Substitutions in an antibody Fv against an Accumulibacter transcriptional regulator

The target is a transcriptional regulator from Accumulibacter sp.

Target sequence: MNWPSLIQDLIGSGLTQAQIAARVDTGQSHISELYRGGRKQPGWSLGERLISLHRERCGKTEQAAA

Starting Fv, with heavy (HC) and light (LC) chains each numbered sequentially: VH: QVQLVQSGAEVKKPGSSVKVSCKASGGTISGSTISWVRQAPGQGLEWMGWIDPDDGVTNYAQKFQGRVIITADESSNTAYMELNSLKSEDTAVYYCAKRGYSSSYLSGKPGVGGFGIWGQGTMVTVSS VL: DIVLTQTPLSLPVSLGDQASISCRSSQSLVYEGGVTWFHWYLQKPGQSPKLLIYKVSNRASGVPDRFSGSGSGTDFTLKISRVEAEDLGVYFCSQNHPDLPYTFGAGTKLELK

The predicted pose of the binder on its target:
């Protein structure tokens, strides 16, 4: 999973990092850490909630790009 | 492709209020935030605030805090901006604009993030 | 709030000229994740603004490759390699990180000499 890219999509849709954290029931510092990248990974449950949020948010709307 | 269609031009007296609508067609209003941006005649663009239609959360520019109310109604696929206590300096074209995105997570393509979709604008004239 | 300062405010050109527009932000736009939420818009007379370049250097759909964006940190540039009549209008830079108030530059009017 490319967690920085997943979080980038959520931010691109207009969510703040605090909003992402609240929606997936975690601390904002965890979202910030995942967004900065490297080899950090969420636990299974948080990872599933992030993937679910991304699908709900980014799977509903599509905009022409580049 | 999502299109944003705004309500028609308004002429208002000082001290009154205006409510401008912004209806999405060809897609949903949800999934990214909608901003309201105004442009006084001959002037630049001024961001007023955004709403996230998914949960109703708003963020207003400090200049408009207390005078602007932004709402969204997913059942009608419409966002609204209400500006109260109108003054002559509120004369402007009011735009709704939606952050665009394209998921790059699974495909590697970059997301958008800018205002990819704009309404046609609504002229609000405030005069005595 | 982040102030975006565009230069020049008016840019007279002949068709076929190269054009360059600068936008400077009052603070660095480098944030977590390495993405800069900085964009360029073109507004033609009587029309809504239209997204031209997003995230510094990516052309929006339908934008010709004569348009290019570059920059980082506080300094950003939009270039047009050969100006055509359809390129005339007012160019705005913008930043819209969701954690911050969104702001626009004052605009640069690209017009014929």
């Amino acid at each position: 999973m490319n967690w920085p890219s997943l979080i980038q999509d959520l931010i691109g849709s207009g969510l703040t990092q605090a909003q992402i954290a609240a929606r997936v029931d975690t601390g904002q510092s965890h979202i910030s850490e995942l967004y900065r990248g490297g080899r950090k990974q969420p636990g299974w449950s948080l990872g599933e909630r992030l993937i679910s949020l991304h699908r709900e948010r980014c799977g509903k709307t599509e905009q022409a790009a580049a | 492709q999502v299109q944003l269609v705004q309500s028609g031009a308004e002429v208002k007296k000082p001290g009154s209020s205006v409510k401008v609508s912004c209806k999405a067609s060809g897609g949903t209003i949800s999934g990214s935030t909608i901003s309201w941006v105004r442009q006084a005649p001959g002037q630049g663009l001024e961001w007023m605030g955004w709403i996230d239609p998914d949960d109703g959360v708003t963020n207003y520019a400090q200049k408009f805090q207390g005078r602007v109310i932004i709402t969204a109604d997913e059942s009608s696929n419409t966002a609204y901006m209400e500006l109260n206590s109108l003054k002559s300096e509120d004369t402007a074209v009011y735009y709704c604009a939606k952050r665009g995105y394209s998921s790059s997570y699974l495909s590697g393509k970059p997301g958008v993030g800018g205002f990819g979709i704009w309404g046609q604008g609504t002229m609000v004239t405030v005069s005595s | 709030d982040i102030v975006l300062t565009q230069t020049p405010l008016s840019l007279p050109v002949s068709l076929g000229d190269q054009a360059s527009i600068s936008c400077r932000s009052s603070q660095s736009l480098v944030y977590e994740g390495g993405v800069t939420w900085f964009h360029w818009y073109l507004q033609k007379p009587g029309q809504s603004p239209k997204l031209l370049i997003y995230k510094v250097s990516n052309r929006a759909s339908g934008v010709p490759d004569r348009f290019s964006g570059s920059g980082s940190g506080t300094d950003f540039t939009l270039k047009i390699s050969r100006v055509e009549a359809e390129d005339l209008g007012v160019y705005f830079c913008s930043q819209n990180h969701p954690d911050l108030p969104y702001t626009f530059g004052a605009g640069t009017k690209l017009e014929l000499k």

All structures and outcomes here are computed predictions, untested by experiment.

The first mutant combines HC Asp52Gln and LC Pro98His. The aspartate forms salt bridges with target Arg23 and Arg57, and the proline rests against target Ile11, Gly14, Leu15 and Thr16. The pair ranks far lower than the start, which remains the working design. No reliable binding mode emerges; lost charge pairing or crowding by histidine could be responsible.

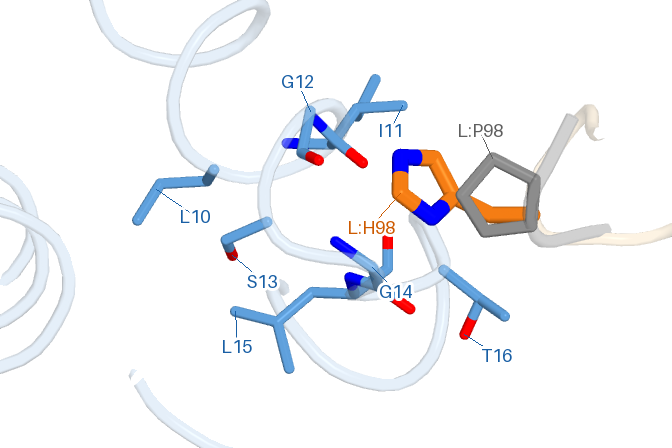
LC Pro98His is overlaid near target Ile11 and Gly14 to Thr16, with the old side chain gray, the new orange and the target blue. These views use one predicted model apiece and draw its polar contacts as dashes; the discussion ignores those that don't recur across predictions.

HC Tyr101Arg comes with LC Tyr54His. HC Tyr101 contacts target Cys58 and shares a backbone hydrogen bond with target Gln63, while LC Tyr54 grazes target Ala65. The calculation strongly disfavors this mutant. Its placement is uncertain, though HC position 101 may tolerate charge poorly.

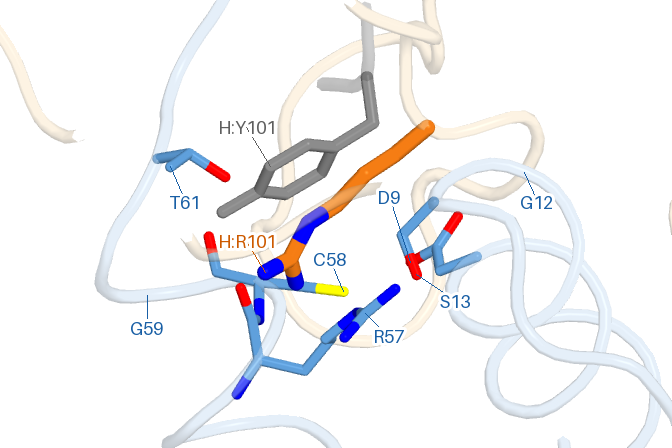
HC Tyr101Arg is overlaid near target Ser13, Cys58 and Thr61.

HC Tyr105Lys replaces a residue that lies against target Met1, Asn2, Ser5, Leu6 and His54 and bonds through its backbone to target Asp9. The mutant comes out behind in the prediction. Its contacts are unresolved, but a slender, charged lysine probably covers this patch less well than a ring.

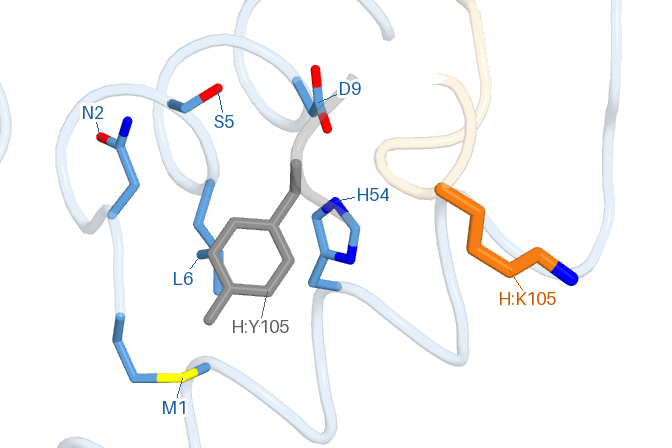
HC Tyr105Lys is overlaid near target Met1, Leu6 and His54.

LC Gly33Asp adds an acid where glycine brushes target Tyr35 and Arg36. The modelled interaction gets weaker. The complex is poorly defined, and the loop may need glycine's small size or backbone freedom.

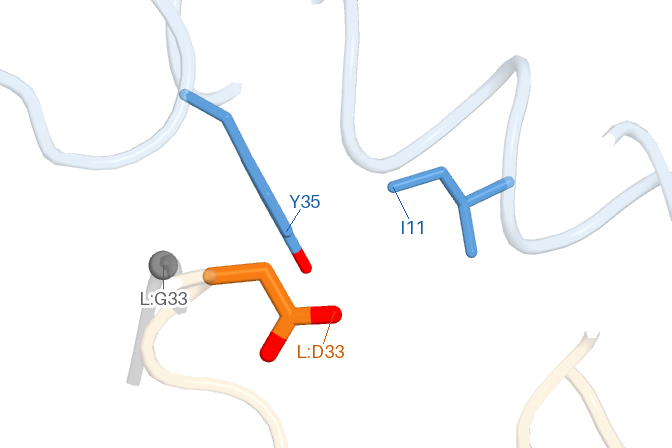
LC Gly33Asp is overlaid near target Ile11 and Tyr35.

LC Trp37Gln alters a framework residue seated against target Gln8, Ile11 and Gly12. It ranks far lower, with no dependable pose. Glutamine presumably cannot replace the broad indole surface on this target helix.

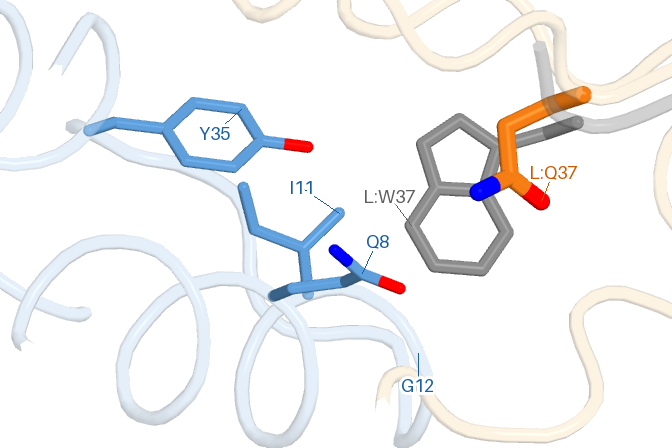
LC Trp37Gln is overlaid near target Gln8, Ile11 and Gly12.

HC Gly100Ala is paired with LC Asn96Gly. The glycine skims target Gly12, and the asparagine has no lasting target contact. The calculation disfavors the pair and leaves its position unsettled. The sparse contacts do not explain why.

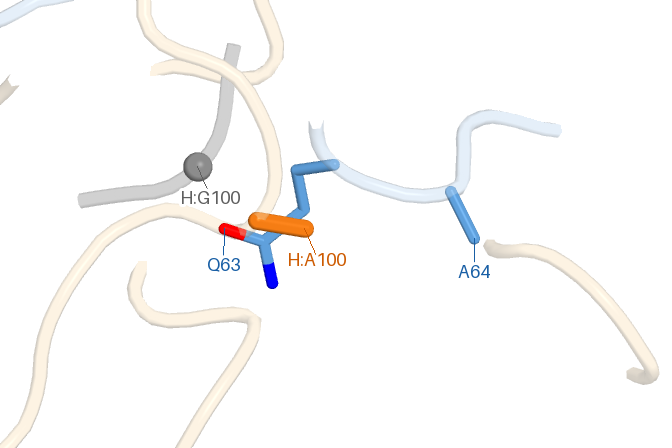
HC Gly100Ala is overlaid near target Gln63 and Ala64.

HC Ser30Ile and LC Arg59Leu replace a serine that just reaches target Thr61 and a framework arginine without a regular target partner. This mutant falls far behind in the prediction. It cannot be placed reliably, and the original contacts suggest no cause.

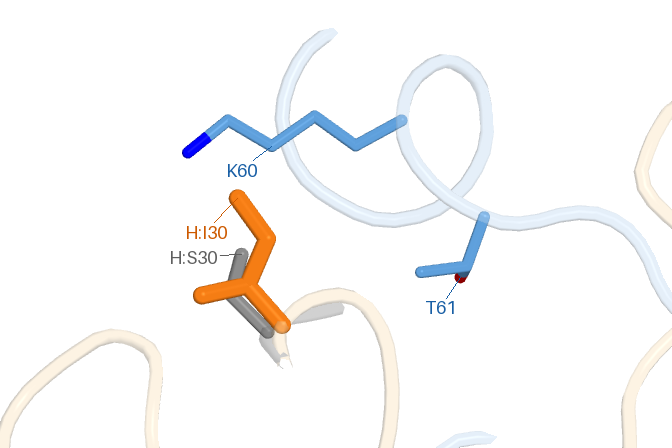
HC Ser30Ile is overlaid near target Lys60 and Thr61.

LC Glu32Gly removes a side chain that hydrogen-bonds to target Gln17 and Ser32, leans on target Tyr35 and Arg36, and forms a salt bridge with the latter. The mutant ranks higher and becomes the working design. Glycine keeps an existing backbone hydrogen bond to target Tyr35, while new hydrogen bonds join LC Trp37 to that tyrosine and LC Asp99 to target Gln17. Removing the glutamate may let these neighbors settle closer.

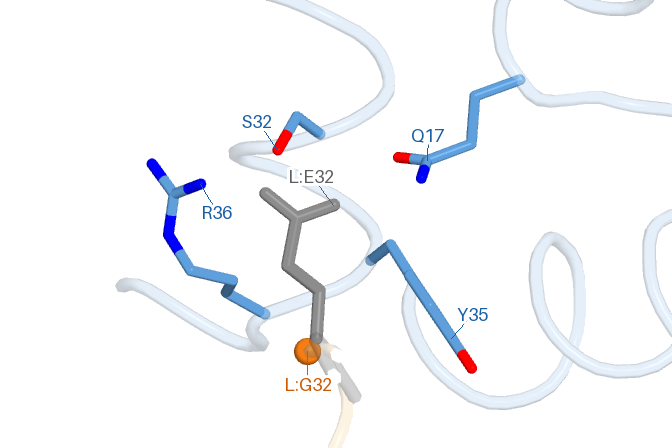
LC Glu32Gly is shown with target Gln17, Ser32, Tyr35 and Arg36.

HC Arg99Ala truncates a residue that hydrogen-bonds to the backbone of target Ile11 and Gly12 and contacts target Gly12 and Gly14. The modelled interaction gets much weaker and loses its defined geometry. A methyl group cannot donate to backbone carbonyls, which likely accounts for the loss.

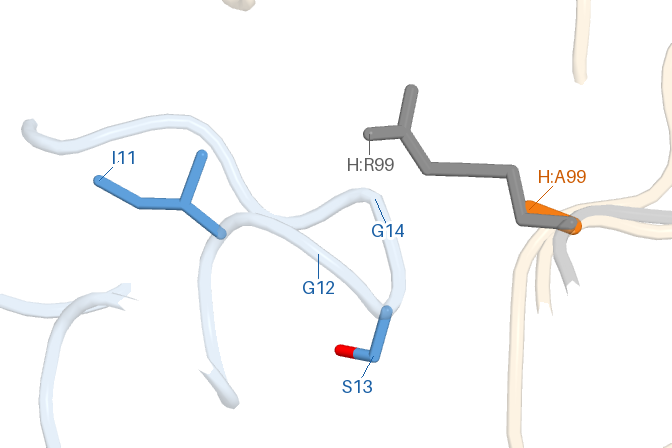
HC Arg99Ala is overlaid near target Ile11 to Gly14.

HC Gly116Arg accompanies LC Trp37Phe. The glycine makes no consistent contact, whereas the tryptophan covers target Gln8, Ile11 and Gly12 and bonds to target Tyr35. The pair is strongly disfavored by the calculation. New contacts are uncertain; phenylalanine is smaller and lacks the indole NH, a plausible cause that this mutant does not isolate.

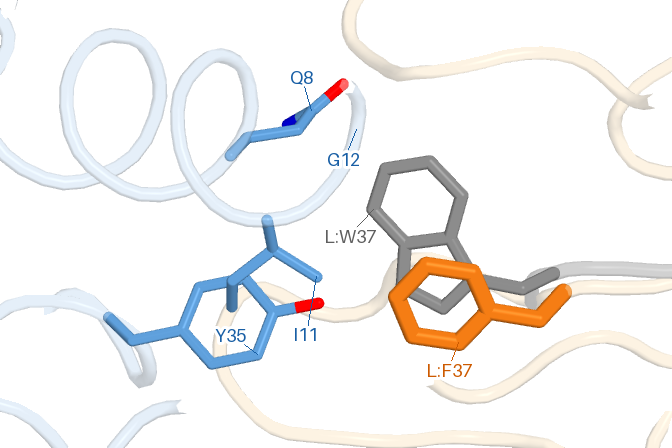
LC Trp37Phe is overlaid near target Gln8, Ile11 and Tyr35.

HC Asp52Tyr changes only the acid bridging target Arg23 and Arg57. It ranks far lower and yields no clear arrangement. As with glutamine here, the charge is lost, suggesting that the site needs a compact acid.

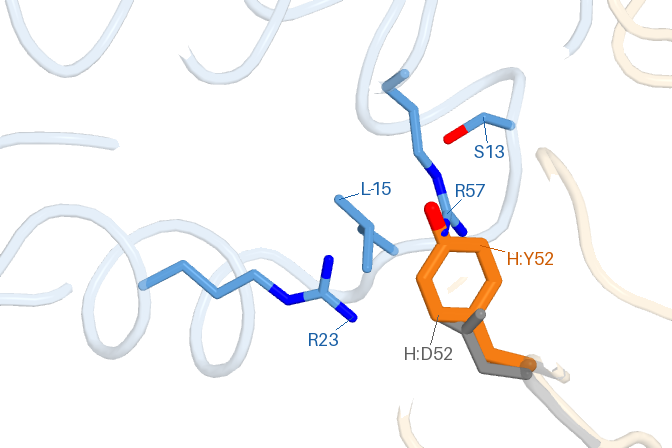
HC Asp52Tyr is overlaid near target Arg23 and Arg57.

HC Tyr101Asn is combined with LC Val35Thr. The tyrosine now touches and hydrogen-bonds to target Cys58 and Thr61, and the valine meets target Gln8. The ranking is essentially unchanged, and neither substitution is kept. Asparagine bonds to target Thr61 and the target Arg57 backbone, threonine adds a hydrogen bond to target Gln8, and HC Arg99 loses its packing against target Gly12. Gains and losses may cancel.

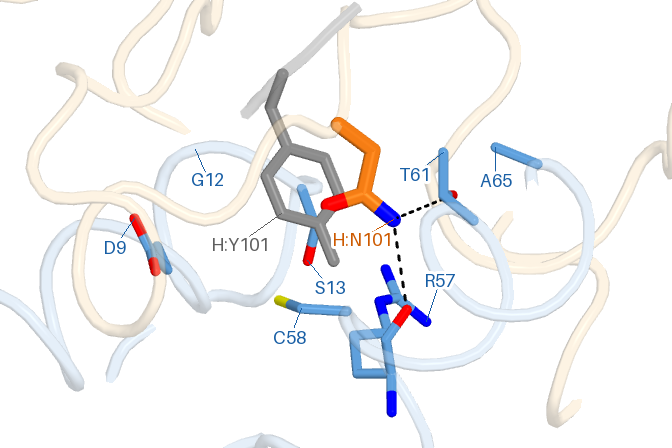
HC Tyr101Asn is shown with target Arg57, Cys58 and Thr61.

HC Tyr101Glu and LC Trp37Ser replace the rings beside target Cys58 and Thr61 and target Gln8, Ile11, Gly12 and Tyr35, respectively. The prediction puts this mutant far behind, without a settled pose. Either the new charge or the missing indole could be the cause.

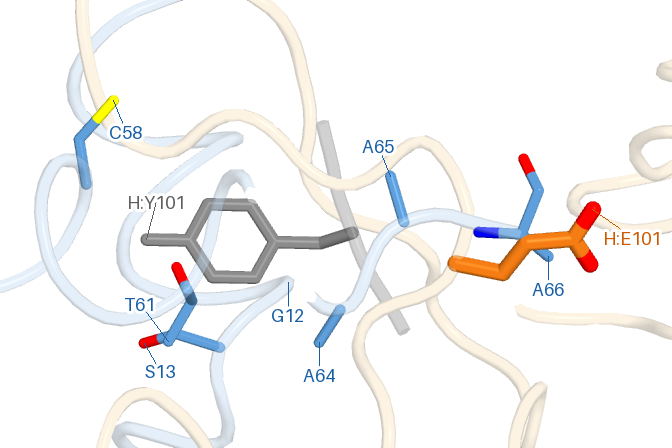
HC Tyr101Glu is overlaid near target Cys58 and Thr61.

HC Asp54Tyr exchanges an acid paired with target Arg57 for a ring. It comes out about level in the prediction and is not carried forward. The tyrosine lies against target Arg23, perhaps offsetting the lost salt bridge.

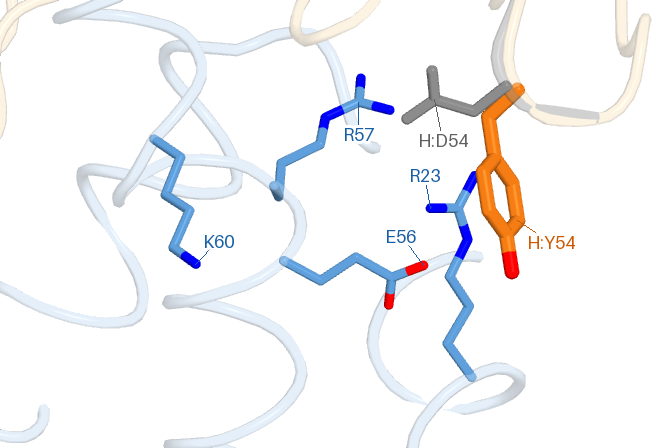
HC Asp54Tyr is shown with target Arg23 and Arg57.

HC Tyr101Glu is next made alone, again replacing the partner of target Cys58 and Thr61. The modelled interaction gets much weaker, so glutamate is sufficient for a large loss. Its contacts cannot be assigned, but since neutral asparagine is tolerated alongside LC Val35Thr, charge near the target backbone seems a likelier problem than loss of the ring.

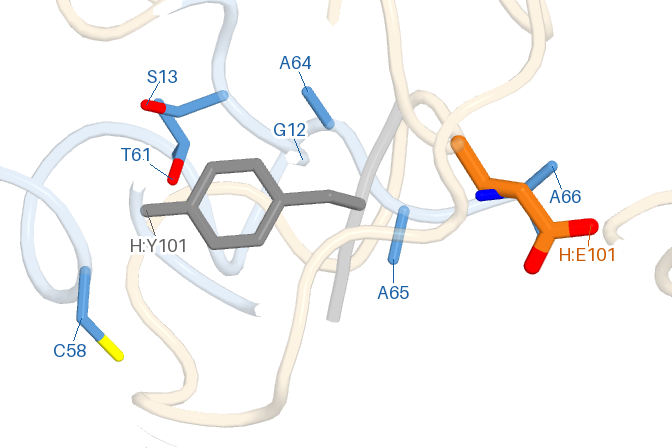
HC Tyr101Glu is overlaid near target Ser13, Cys58 and Thr61.

HC Gly31Tyr is made with HC Ser102Gly. The glycine's backbone bonds to target Arg57, and the serine lightly touches target Asp9. The calculation favors this mutant, which becomes the working design. Tyrosine keeps the backbone bond, HC Gly102 has no persistent contact, and HC Arg99 stops packing against target Gly12. These changes do not explain the gain, and neither substitution can be credited alone.

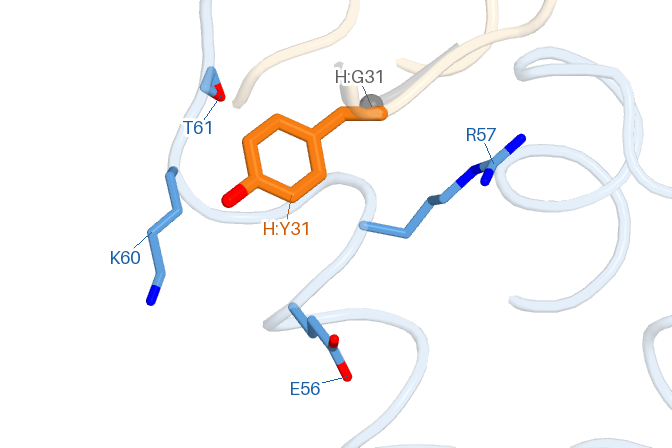
HC Gly31Tyr is shown with target Arg57, Lys60 and Thr61.

HC Ser104Glu changes a residue with no stable target contact in the working design. It ranks far lower. The resulting complex is too uncertain to reveal why, although repulsion from an acid such as target Glu62 is possible.

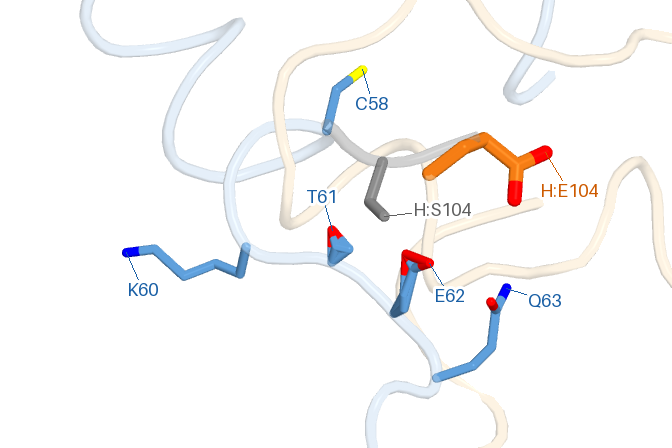
HC Ser104Glu is overlaid near target Lys60 to Gln63.

HC Asp55Trp and HC Gly116Arg replace an aspartate paired with target Arg23 and a glycine lacking regular contact. The mutant comes out far ahead in the prediction and becomes the working design. The pose shifts: tryptophan lies against target Leu15, Arg23, Leu53 and Arg57, while arginine forms a salt bridge with target Glu62 and bonds to the target Gln63 backbone. HC Gln1 meets target Ala66, and HC Val2 gains backbone hydrogen bonds with target Ala64 and Ala66. Burying the indole and securing the target's tail probably outweigh the contacts lost between HC Asp52 and target Arg23 and between HC Tyr105 and target His54. The two contributions cannot be separated, but the arginine's presence here points toward LC Trp37Phe as the liability in its earlier pairing.

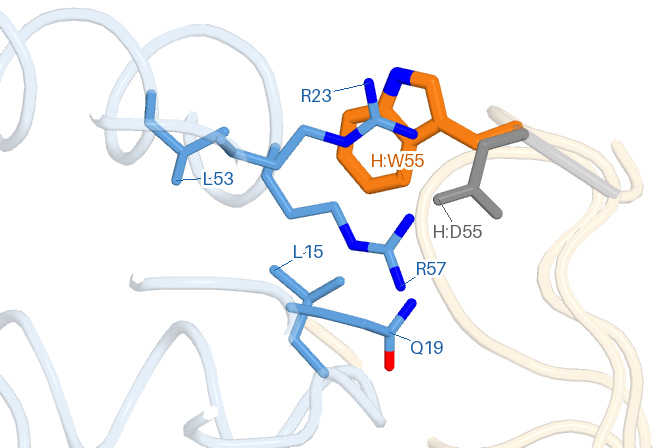
HC Asp55Trp is shown with target Leu15, Arg23, Leu53 and Arg57.

This design is the best overall, ranking far higher than the start with a confidently predicted interface. It carries LC Glu32Gly and HC Gly31Tyr, Asp55Trp, Ser102Gly and Gly116Arg.

Final sequence: VH: QVQLVQSGAEVKKPGSSVKVSCKASGGTISYSTISWVRQAPGQGLEWMGWIDPDWGVTNYAQKFQGRVIITADESSNTAYMELNSLKSEDTAVYYCAKRGYGSSYLSGKPGVGGFRIWGQGTMVTVSS VL: DIVLTQTPLSLPVSLGDQASISCRSSQSLVYGGGVTWFHWYLQKPGQSPKLLIYKVSNRASGVPDRFSGSGSGTDFTLKISRVEAEDLGVYFCSQNHPDLPYTFGAGTKLELK

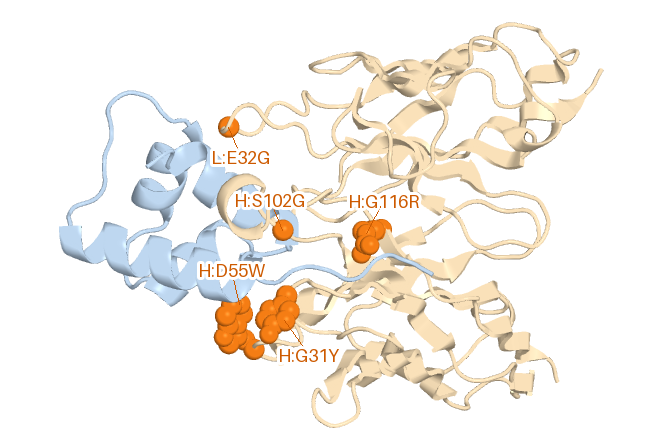
The final complex is shown with the target pale blue, the binder pale orange and the substituted side chains as orange spheres.

The predictions favor a binder that grips target Ile11 to Thr16, using tryptophan at LC 37 for broad packing, arginine at HC 99 for hydrogen bonds to the backbone, and probably proline at LC 98. Around target Arg23 and Arg57, they favor aspartate at HC 52, while HC 54 accepts aspartate or tyrosine. Tryptophan at HC 55, against the target leucines, is favored jointly with arginine at HC 116, facing target Glu62. Glycines suit LC 32 and 33, and tyrosine at HC 31 is favored together with glycine at HC 102. The calculations argue against shrinking LC Trp37 or HC Arg99, neutralizing HC Asp52, placing lysine at HC 105, or adding acids at HC 101, HC 104 or LC 33.